# A helical minibinder against a viral histone-like protein

The target is a viral histone-like protein from unclassified Bacteroides, and our sequence may cover just one domain of it.

Target sequence: MSVKFSAVPMKNPQKRDESPRYYALAQARSTVDINYIADEIAYSSSLTEGDVLNVLRGLIKITQKHLADGDIVSLGDFGTFQLAVSTKTPTDNEKDFTAQNINKAHIRFRPGVMLNEVTSSKHLTFEKTVTVKARREAEKKLREEKDSPEVKPTE

The site spans a surface of strands and loops, together with a helix near the target's C-terminus. We approach it with a 94-residue helical minibinder.

Starting design: GEEEIEELEEQLEEMGDAFYERIKETENKEEAEELFDQELDEIYDAVRDFLNENPGLSEEEQEEVHTLEQLEGIYIKIGLENRLEELEELAAQQ

Predicted complex (target, then binder):
Amino acid sequence: MSVKFSAVPMKNPQKRDESPRYYALAQARSTVDINYIADEIAYSSSLTEGDVLNVLRGLIKITQKHLADGDIVSLGDFGTFQLAVSTKTPTDNEKDFTAQNINKAHIRFRPGVMLNEVTSSKHLTFEKTVTVKARREAEKKLREEKDSPEVKPTE
Amino acid sequence: GEEEIEELEEQLEEMGDAFYERIKETENKEEAEELFDQELDEIYDAVRDFLNENPGLSEEEQEEVHTLEQLEGIYIKIGLENRLEELEELAAQQ
């Protein structure tokens, strides 16, 4: 049970004579979709998968509706959803600021206490790996070595 | 597919380069951090819009897109840290 990461080099464009430094890049193991989640919930309960899926889709619709009305949607220990807005053109005086000065809205999700526990060092183990691109190149190279006329296949 | 992902990569690169030019205009830490937060929002929106416009991407292609998002976040974070260092040095010269 570990979160995979790779170390990726990144140059500082304003310090071009310095060597790149390495930063963490999280690598997802897989995508778990809503149908899979519904099936897991149904398995551990008295609900059918279809019932669970209807509830989840209903949650999405109702959340959208309340966000569009400017509500904060709180799902307890899961977290909260809220709209935030950004400014396109700030003004010197409050009276001059109108909706035309708004750039766009963003949905902000803030994990709740229970969900956010996953980020605790007690619950996380990190495992270093190579990037997906690098792994594929290594696998391709290994196939080419196995098929090379100068290198016999290892049984 | 790959052509669209390459276009996204170019878009993100242009956005990051523009961020580096705009952050030079900031006069204090609070301004620089606000510009950085706004740029993170722009990156998120660009990736979200791309994924919505390309619903047929494989899991691998989606991972590549999220990789580009994380790399861009690092790129602009470096730019913020460079500017904060400059602003601190300027304040120390008074």
């Amino acid at each position: 049970m570990s979160v995979k990461f790779s170390a990726v080099p990144m140059k500082n464009p304003q310090k071009r004579d310095e060597s790149p430094r390495y930063y963490a890049l999280a690598q997802a193991r897989s995508t778990v979709d809503i149908n899979y989640i519904a099936d897991e919930i149904a398995y551990s309960s008295s609900l059918t998968e279809g019932d669970v899926l209807n509830v989840l889709r209903g949650l999405i619709k109702i959340t959208q509706k309340h966000l569009a009305d400017g509500d904060i949607v709180s799902l307890g220990d899961f977290g909260t959803f809220q709209l935030a807005v950004s400014t396109k053109t700030p003004t010197d005086n409050e009276k001059d600021f109108t909706a035309q000065n708004i750039n766009k809205a963003h949905i902000r999700f803030r994990p709740g206490v229970m969900l956010n526990e996953v980020t605790s060092s007690k619950h996380l183990t990190f495992e270093k790996t190579v990037t997906v691109k690098a792994r594929r190149e290594a696998e391709k190279k290994l196939r080419e070595e196995k098929d090379s006329p100068e290198v016999k296949p290892t049984e | 597919g790959e052509e669209e992902i390459e276009e996204l990569e170019e878009q993100l690169e242009e956005m990051g380069d523009a961020f580096y030019e705009r952050i030079k205009e900031t006069e204090n830490k609070e301004e620089a951090e606000e510009l950085f937060d706004q740029e993170l929002d722009e990156i998120y929106d660009a990736v979200r819009d791309f994924l919505n416009e390309n619903p047929g991407l494989s899991e691998e292609e989606q991972e590549e897109v999220h990789t580009l998002e994380q790399l861009e976040g690092i790129y602009i974070k470096i730019g913020l840290e460079n500017r904060l260092e400059e602003l601190e040095e300027l304040a120390a010269q008074q």

At the outset, the binder's helix 3 lays L71, I74 and I78 across a hydrophobic patch around the target's M10 and Y23. Acidic residues on binder helix 2 meet the target's K104, H106 and R108, while Y20 on binder helix 1 rests against the target's P13 and Q14.

Every structure and verdict here comes from computed predictions of the interface, with no measurement of binding. All mutations are in the binder, and each mutant is built from the best design so far and compared with it.

## Charged contacts around the hydrophobic patch

We begin with E to Y at position 60 and E to Q at position 85, toward opposite ends of helix 3. The modelled interface is essentially unchanged. Binder E60 forms a salt bridge with the target's R136, and tyrosine gives that up while still lying against the arginine. Binder Q85 replaces a salt bridge to the target's K15 with a hydrogen bond. Both partners stay engaged, which may explain why the lost charges matter little. We keep the starting design.

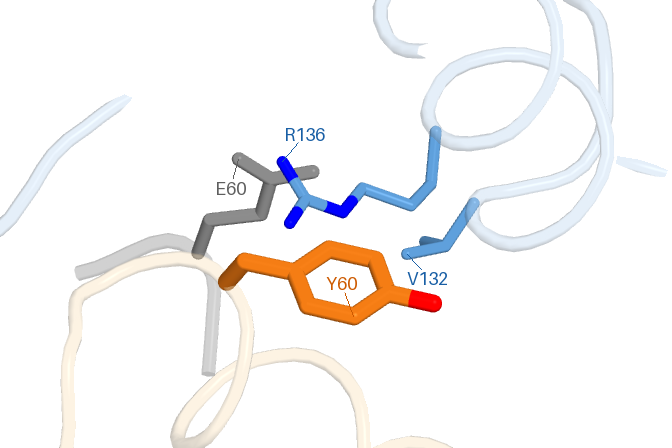
E to Y at binder position 60 near target V132 and R136, with the old side chain in gray, the new one in orange and target residues in blue. The close-ups each come from a single predicted structure, whose polar contacts are dashed; the text counts only contacts that most of the models share.

Next we try Y to H at position 20 and E to D at position 60. By the score, this mutant is about level with the start. The smaller histidine keeps contact with the target's P13 but loses Q14, and the shorter aspartate hardly reaches the target's R136. Meanwhile, binder L71 and Y75 pick up contacts with target L25 and M10, respectively, perhaps in compensation. Neither mutation is kept.

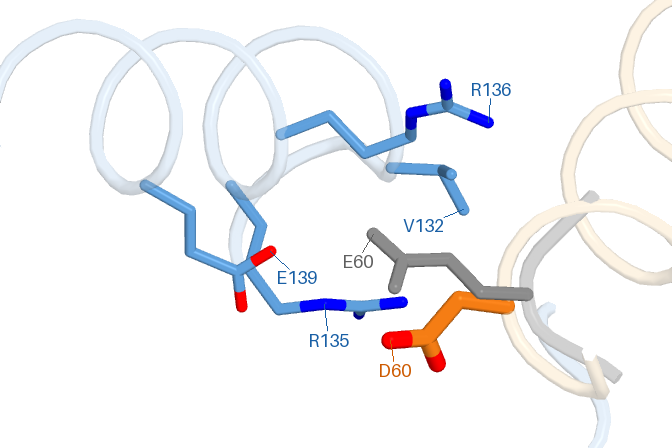
E to D at binder position 60, with target V132, R135, R136 and E139.

Now take D to L at position 45, in helix 2, with I to D at position 78, in helix 3. The modelled interface deteriorates sharply. Binder D45 normally pairs with the target's K104 and hydrogen-bonds to H106, while binder I78 sits against target M10, N12 and Y23. The mutant cannot be placed on the target with confidence, so we have no new contacts to read. Plausibly, both removing a charge from a basic surface and pushing one into a hydrophobic patch are costly, but we cannot divide the blame. We discard the pair.

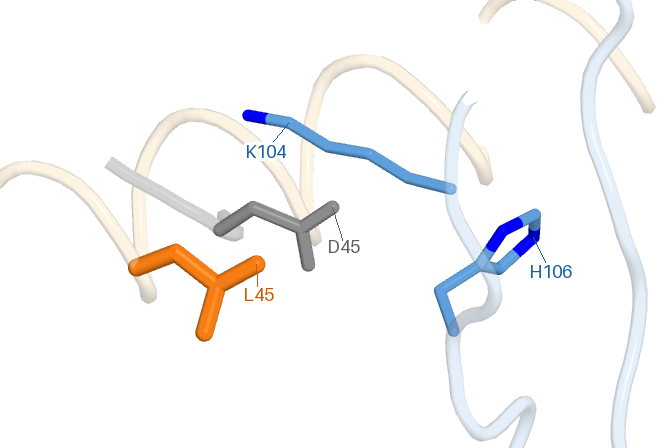
D to L at binder position 45, with target K104 and H106.

## Helix 3 and the target's C-terminal helix

Here is a single mutation, T to D at position 67. The modelled interface improves. Threonine only grazes the target's L25, whereas aspartate settles against it and hydrogen-bonds to the target's Q27. Farther away, binder E2 and E64 gain salt bridges to target R136, although binder E60 comes close to the like-charged target E139. The gain belongs to this mutation, probably because a carboxylate is a good hydrogen-bond acceptor at this polar edge. D67 joins the best design so far.

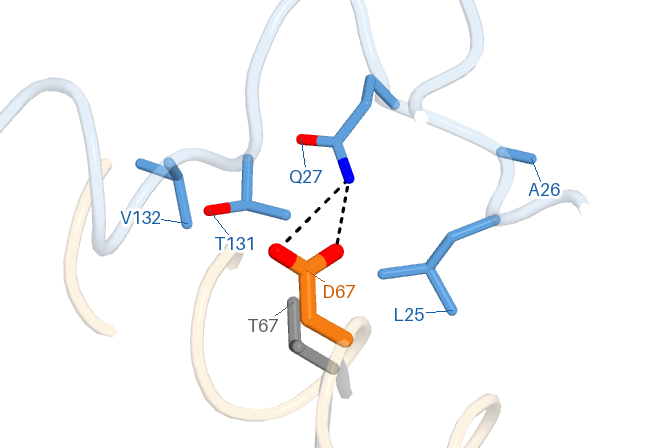
T to D at binder position 67, with target L25, A26, Q27, T131 and V132.

To that design we add E to D at position 61 and E to A at position 88. The result is superior by the score. Binder E61 has no lasting target contact, but D61 forms a salt bridge with the target's R136, while binder E2 loses its own. Binder E64 now lies against target V132 and R136, and binder D67 gains a hydrogen bond to the V132 backbone. Position 88 makes no stable contact in either form. That suggests D61 as the cause, without isolating it, and we carry both mutations forward.

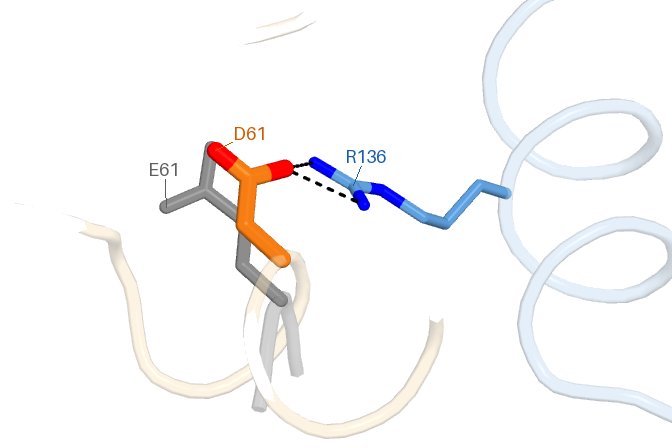
E to D at binder position 61, with target R136.

What about D to Q at position 67 together with L to I at position 71? The modelled interface deteriorates. Glutamine touches target L25 and V132 and bonds to the A26 backbone, but it loses aspartate's hydrogen bonds to Q27 and the V132 backbone. Isoleucine, branching closer to the main chain than leucine, keeps target M10 and L25 but lets go of V8. Binder I78 also loses target M10. Either the altered bonding or the looser packing could be responsible, and we retain D67 and L71.

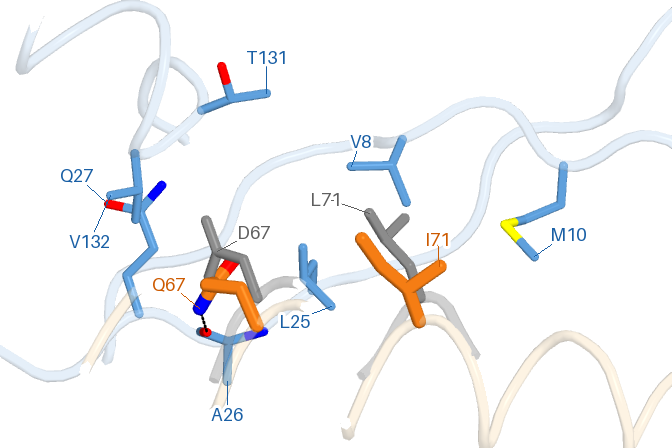
D to Q at binder position 67 and L to I at position 71, with target V8, M10, L25, A26, Q27, T131 and V132.

We then reverse two charges, with E to R at position 64 and E to K at position 85. This mutant is inferior by the score. Binder E64 leans on the target's V132 and pairs with R136, and binder E85 pairs with the target's K15. The replacements put positive charges beside those same basic residues. Attraction turning to repulsion is the likely explanation, though we cannot say which end matters more. Both glutamates stay.

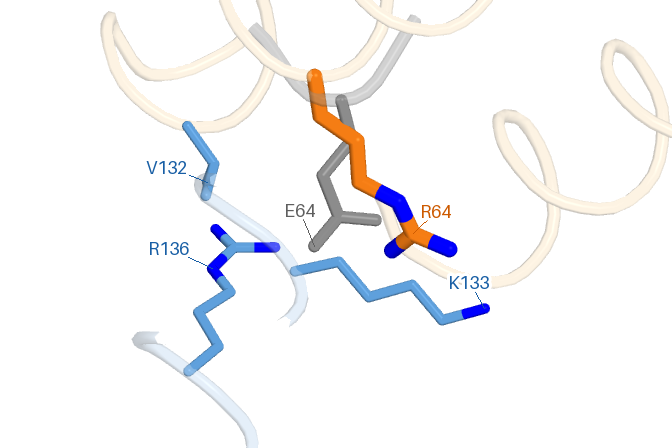
E to R at binder position 64, with target V132, K133 and R136.

## The strand around L25 and the adjoining loop

In the middle of helix 3, we change Q to Y at position 70 and I to F at position 74. The modelled interface deteriorates markedly. Binder Q70 lies against target L25 and A26 and hydrogen-bonds to the A26 backbone, whereas tyrosine keeps only L25. Phenylalanine at 74 touches target Y23, A24 and L25 but loses isoleucine's contact with M10. Binder E63 also loses a salt bridge to target R135. The bulky rings may disturb how the helix sits on the strand, and we keep neither.

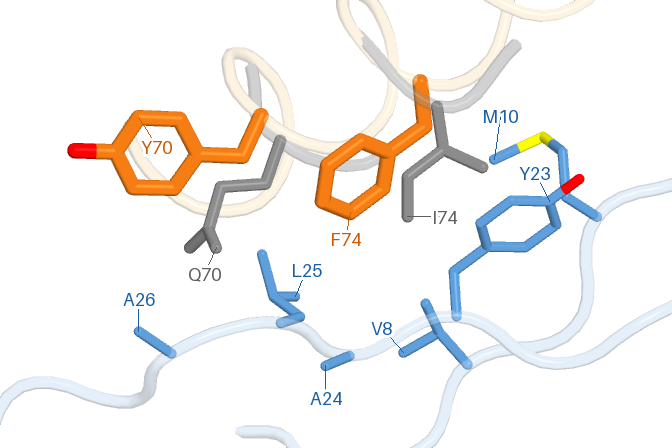
Q to Y at binder position 70 and I to F at position 74, with target V8, M10, Y23, A24, L25 and A26.

Our next mutant combines Q to F at position 70 with E to Q at position 85. It is far inferior by the score. Phenylalanine touches the target's L25, but its side chain cannot hydrogen-bond to the A26 backbone. Binder Q85 loses steady contact with the target, and binder D67 loses its bond to the target's V132 backbone. Since Q85 appeared earlier in a mutant with no net change, suspicion falls on position 70, where both aromatic replacements remove the same hydrogen bond. The best design so far stands.

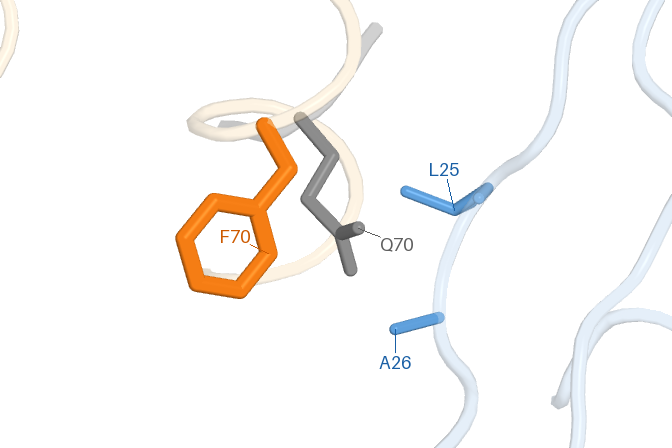
Q to F at binder position 70, with target L25 and A26.

Consider E to Y at position 63 with D to V at position 67. Here the modelled interface deteriorates severely. Binder E63 touches target V132 and pairs with R135, while tyrosine turns to the loop, meeting target S30 and bonding to the T31 backbone. Valine keeps contact with target L25, but its hydrocarbon side chain cannot supply aspartate's hydrogen bonds. Given the earlier gain from D67, that loss is a plausible cause, although tyrosine may contribute. Both mutations are dropped.

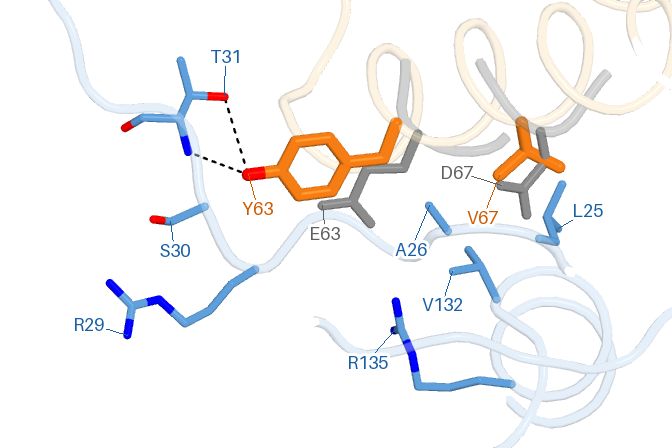
E to Y at binder position 63 and D to V at position 67, with target L25, A26, R29, S30, T31, V132 and R135.

Now we pair K to L at position 24, in helix 1, with E to F at position 63. With these, the modelled interface improves. Position 24 only brushes the target's Q14, before and after. Binder F63 trades glutamate's contacts with target V132 and R135 for a place along A28, R29 and S30, and binder E59 gains hydrogen bonds to the target's T31. Binder D67 loses its bond to the V132 backbone but keeps target Q27. The ring's broad contact with the loop probably outweighs the losses, though L24 may share the credit. Both enter the best design so far.

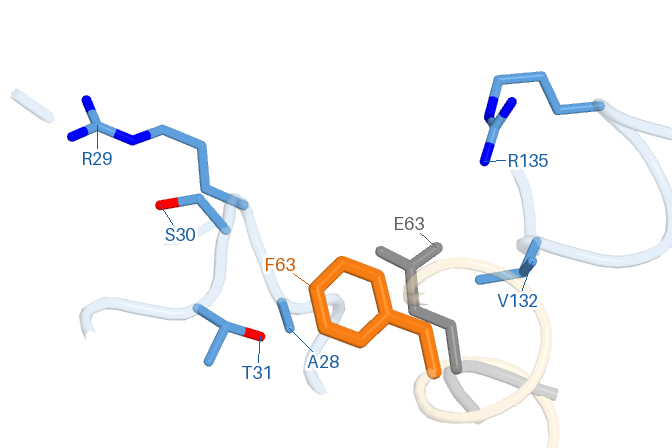
E to F at binder position 63, with target A28, R29, S30, T31, V132 and R135.

## Helix 1 and the target's strands

On helix 1, we change A to E at position 18 and E to Q at position 25. The score shows no appreciable difference. Neither position holds a contact with the target before or after, so the shifted charge has no evident partner to affect. We leave both mutations behind.

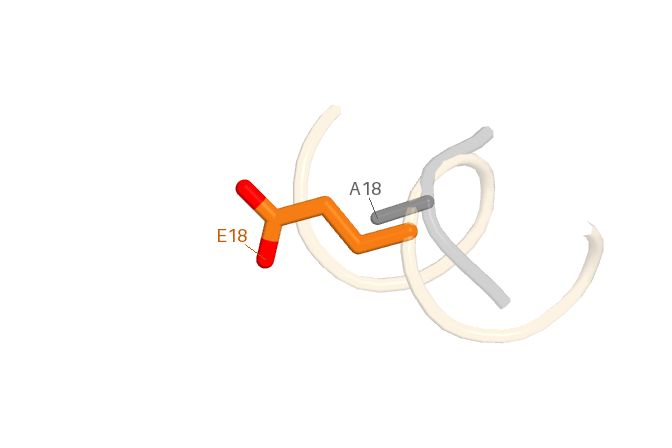
A to E at binder position 18, with no target residue near enough to draw.

Then come D to Q at position 41, in helix 2, and I to P at position 74, in helix 3. The mutant proves inferior by the score. Glutamine preserves the hydrogen bond to target H106 but loses aspartate's salt bridge to R108. Proline still touches target M10 and Y23, yet it lacks a backbone NH and tends to bend helices. Binder E85 also loses its salt bridge to target K15, and binder R48 approaches the like-charged target K104. Lost charge pairing, helix distortion or both could explain the result, and D41 and I74 remain.

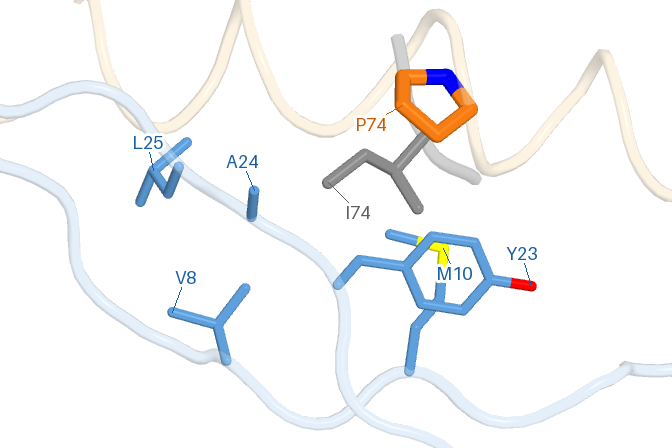
I to P at binder position 74, with target V8, M10, Y23, A24 and L25.

We try E to A at position 7 alongside E to Q at position 25. The modelled interface holds steady. These helix 1 positions have no persistent target contact with either old or new side chains, so their charges appear dispensable. The best design so far is unchanged.

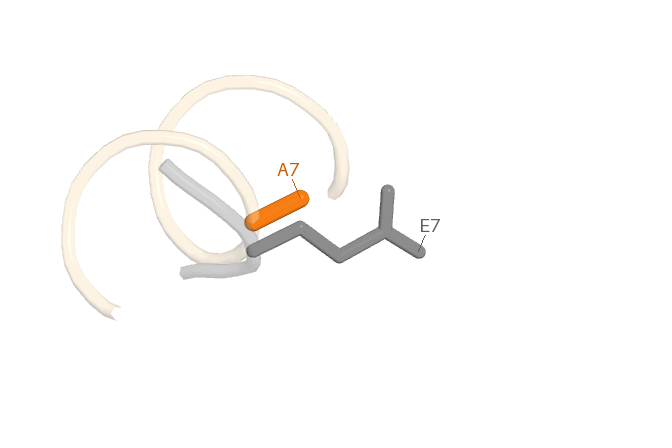
E to A at binder position 7, with no target residue close enough to show.

Taken alone, E to A at position 7 again leaves the score about the same. Neither glutamate nor alanine engages the target, which supports reading this position as outside the interface. We do not keep the mutation.

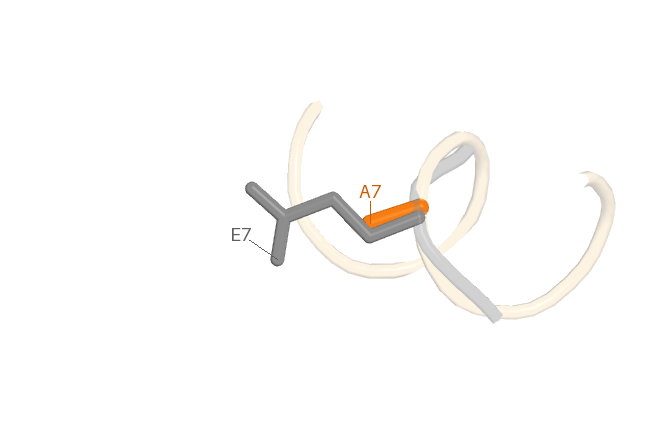
E to A at binder position 7, with no target residue in drawing range.

## The whole interface

The overall best design carries K to L at position 24, E to D at position 61, E to F at position 63, T to D at position 67 and E to A at position 88. It is far superior to the start by the score, and its interface is predicted with confidence.

Final design: GEEEIEELEEQLEEMGDAFYERILETENKEEAEELFDQELDEIYDAVRDFLNENPGLSEEDQFEVHDLEQLEGIYIKIGLENRLEELAELAAQQ

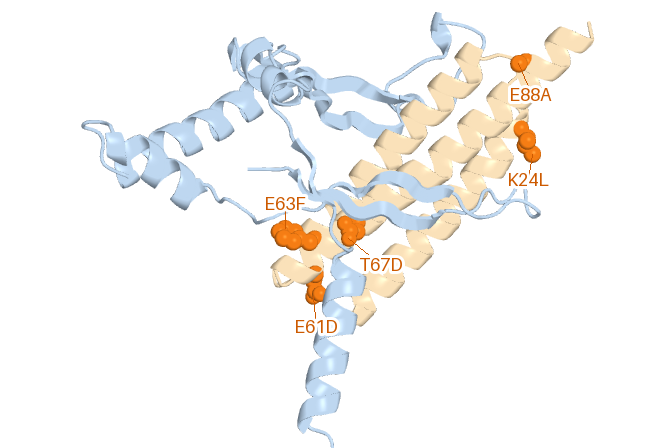
The whole final complex, with the target in pale blue, the binder in pale orange and side chains that differ from the start as orange spheres.

So what does this target want? The predictions favor a hydrophobic stripe on binder helix 3, with L71, I74, Y75 and I78 covering the target's patch of V8, M10, Y23 and L25. Beside it they favor hydrogen-bonding side chains, with binder Q70 reaching the target's A26 backbone and binder D67 reaching target Q27. D67 is the only improvement traced to a single mutation. With less certainty, they favor phenylalanine at binder position 63 against the target's A28 to S30 loop.

Around that core, the predictions favor acidic side chains: binder D61 and E64 for target R136, binder D41 for target R108, binder E42 and D45 for target K104, and binder E85 for target K15. Binder position 60 looks more tolerant, at least in the starting design, and positions 7, 18 and 25 seem to matter little.

The things to avoid are inferred from paired mutations. The predictions count against positive charges facing the target's basic residues, stripping the acids from binder helix 2, and losing aspartate at binder position 67. They also disfavor aromatic rings at binder position 70, and charge or proline within the hydrophobic stripe.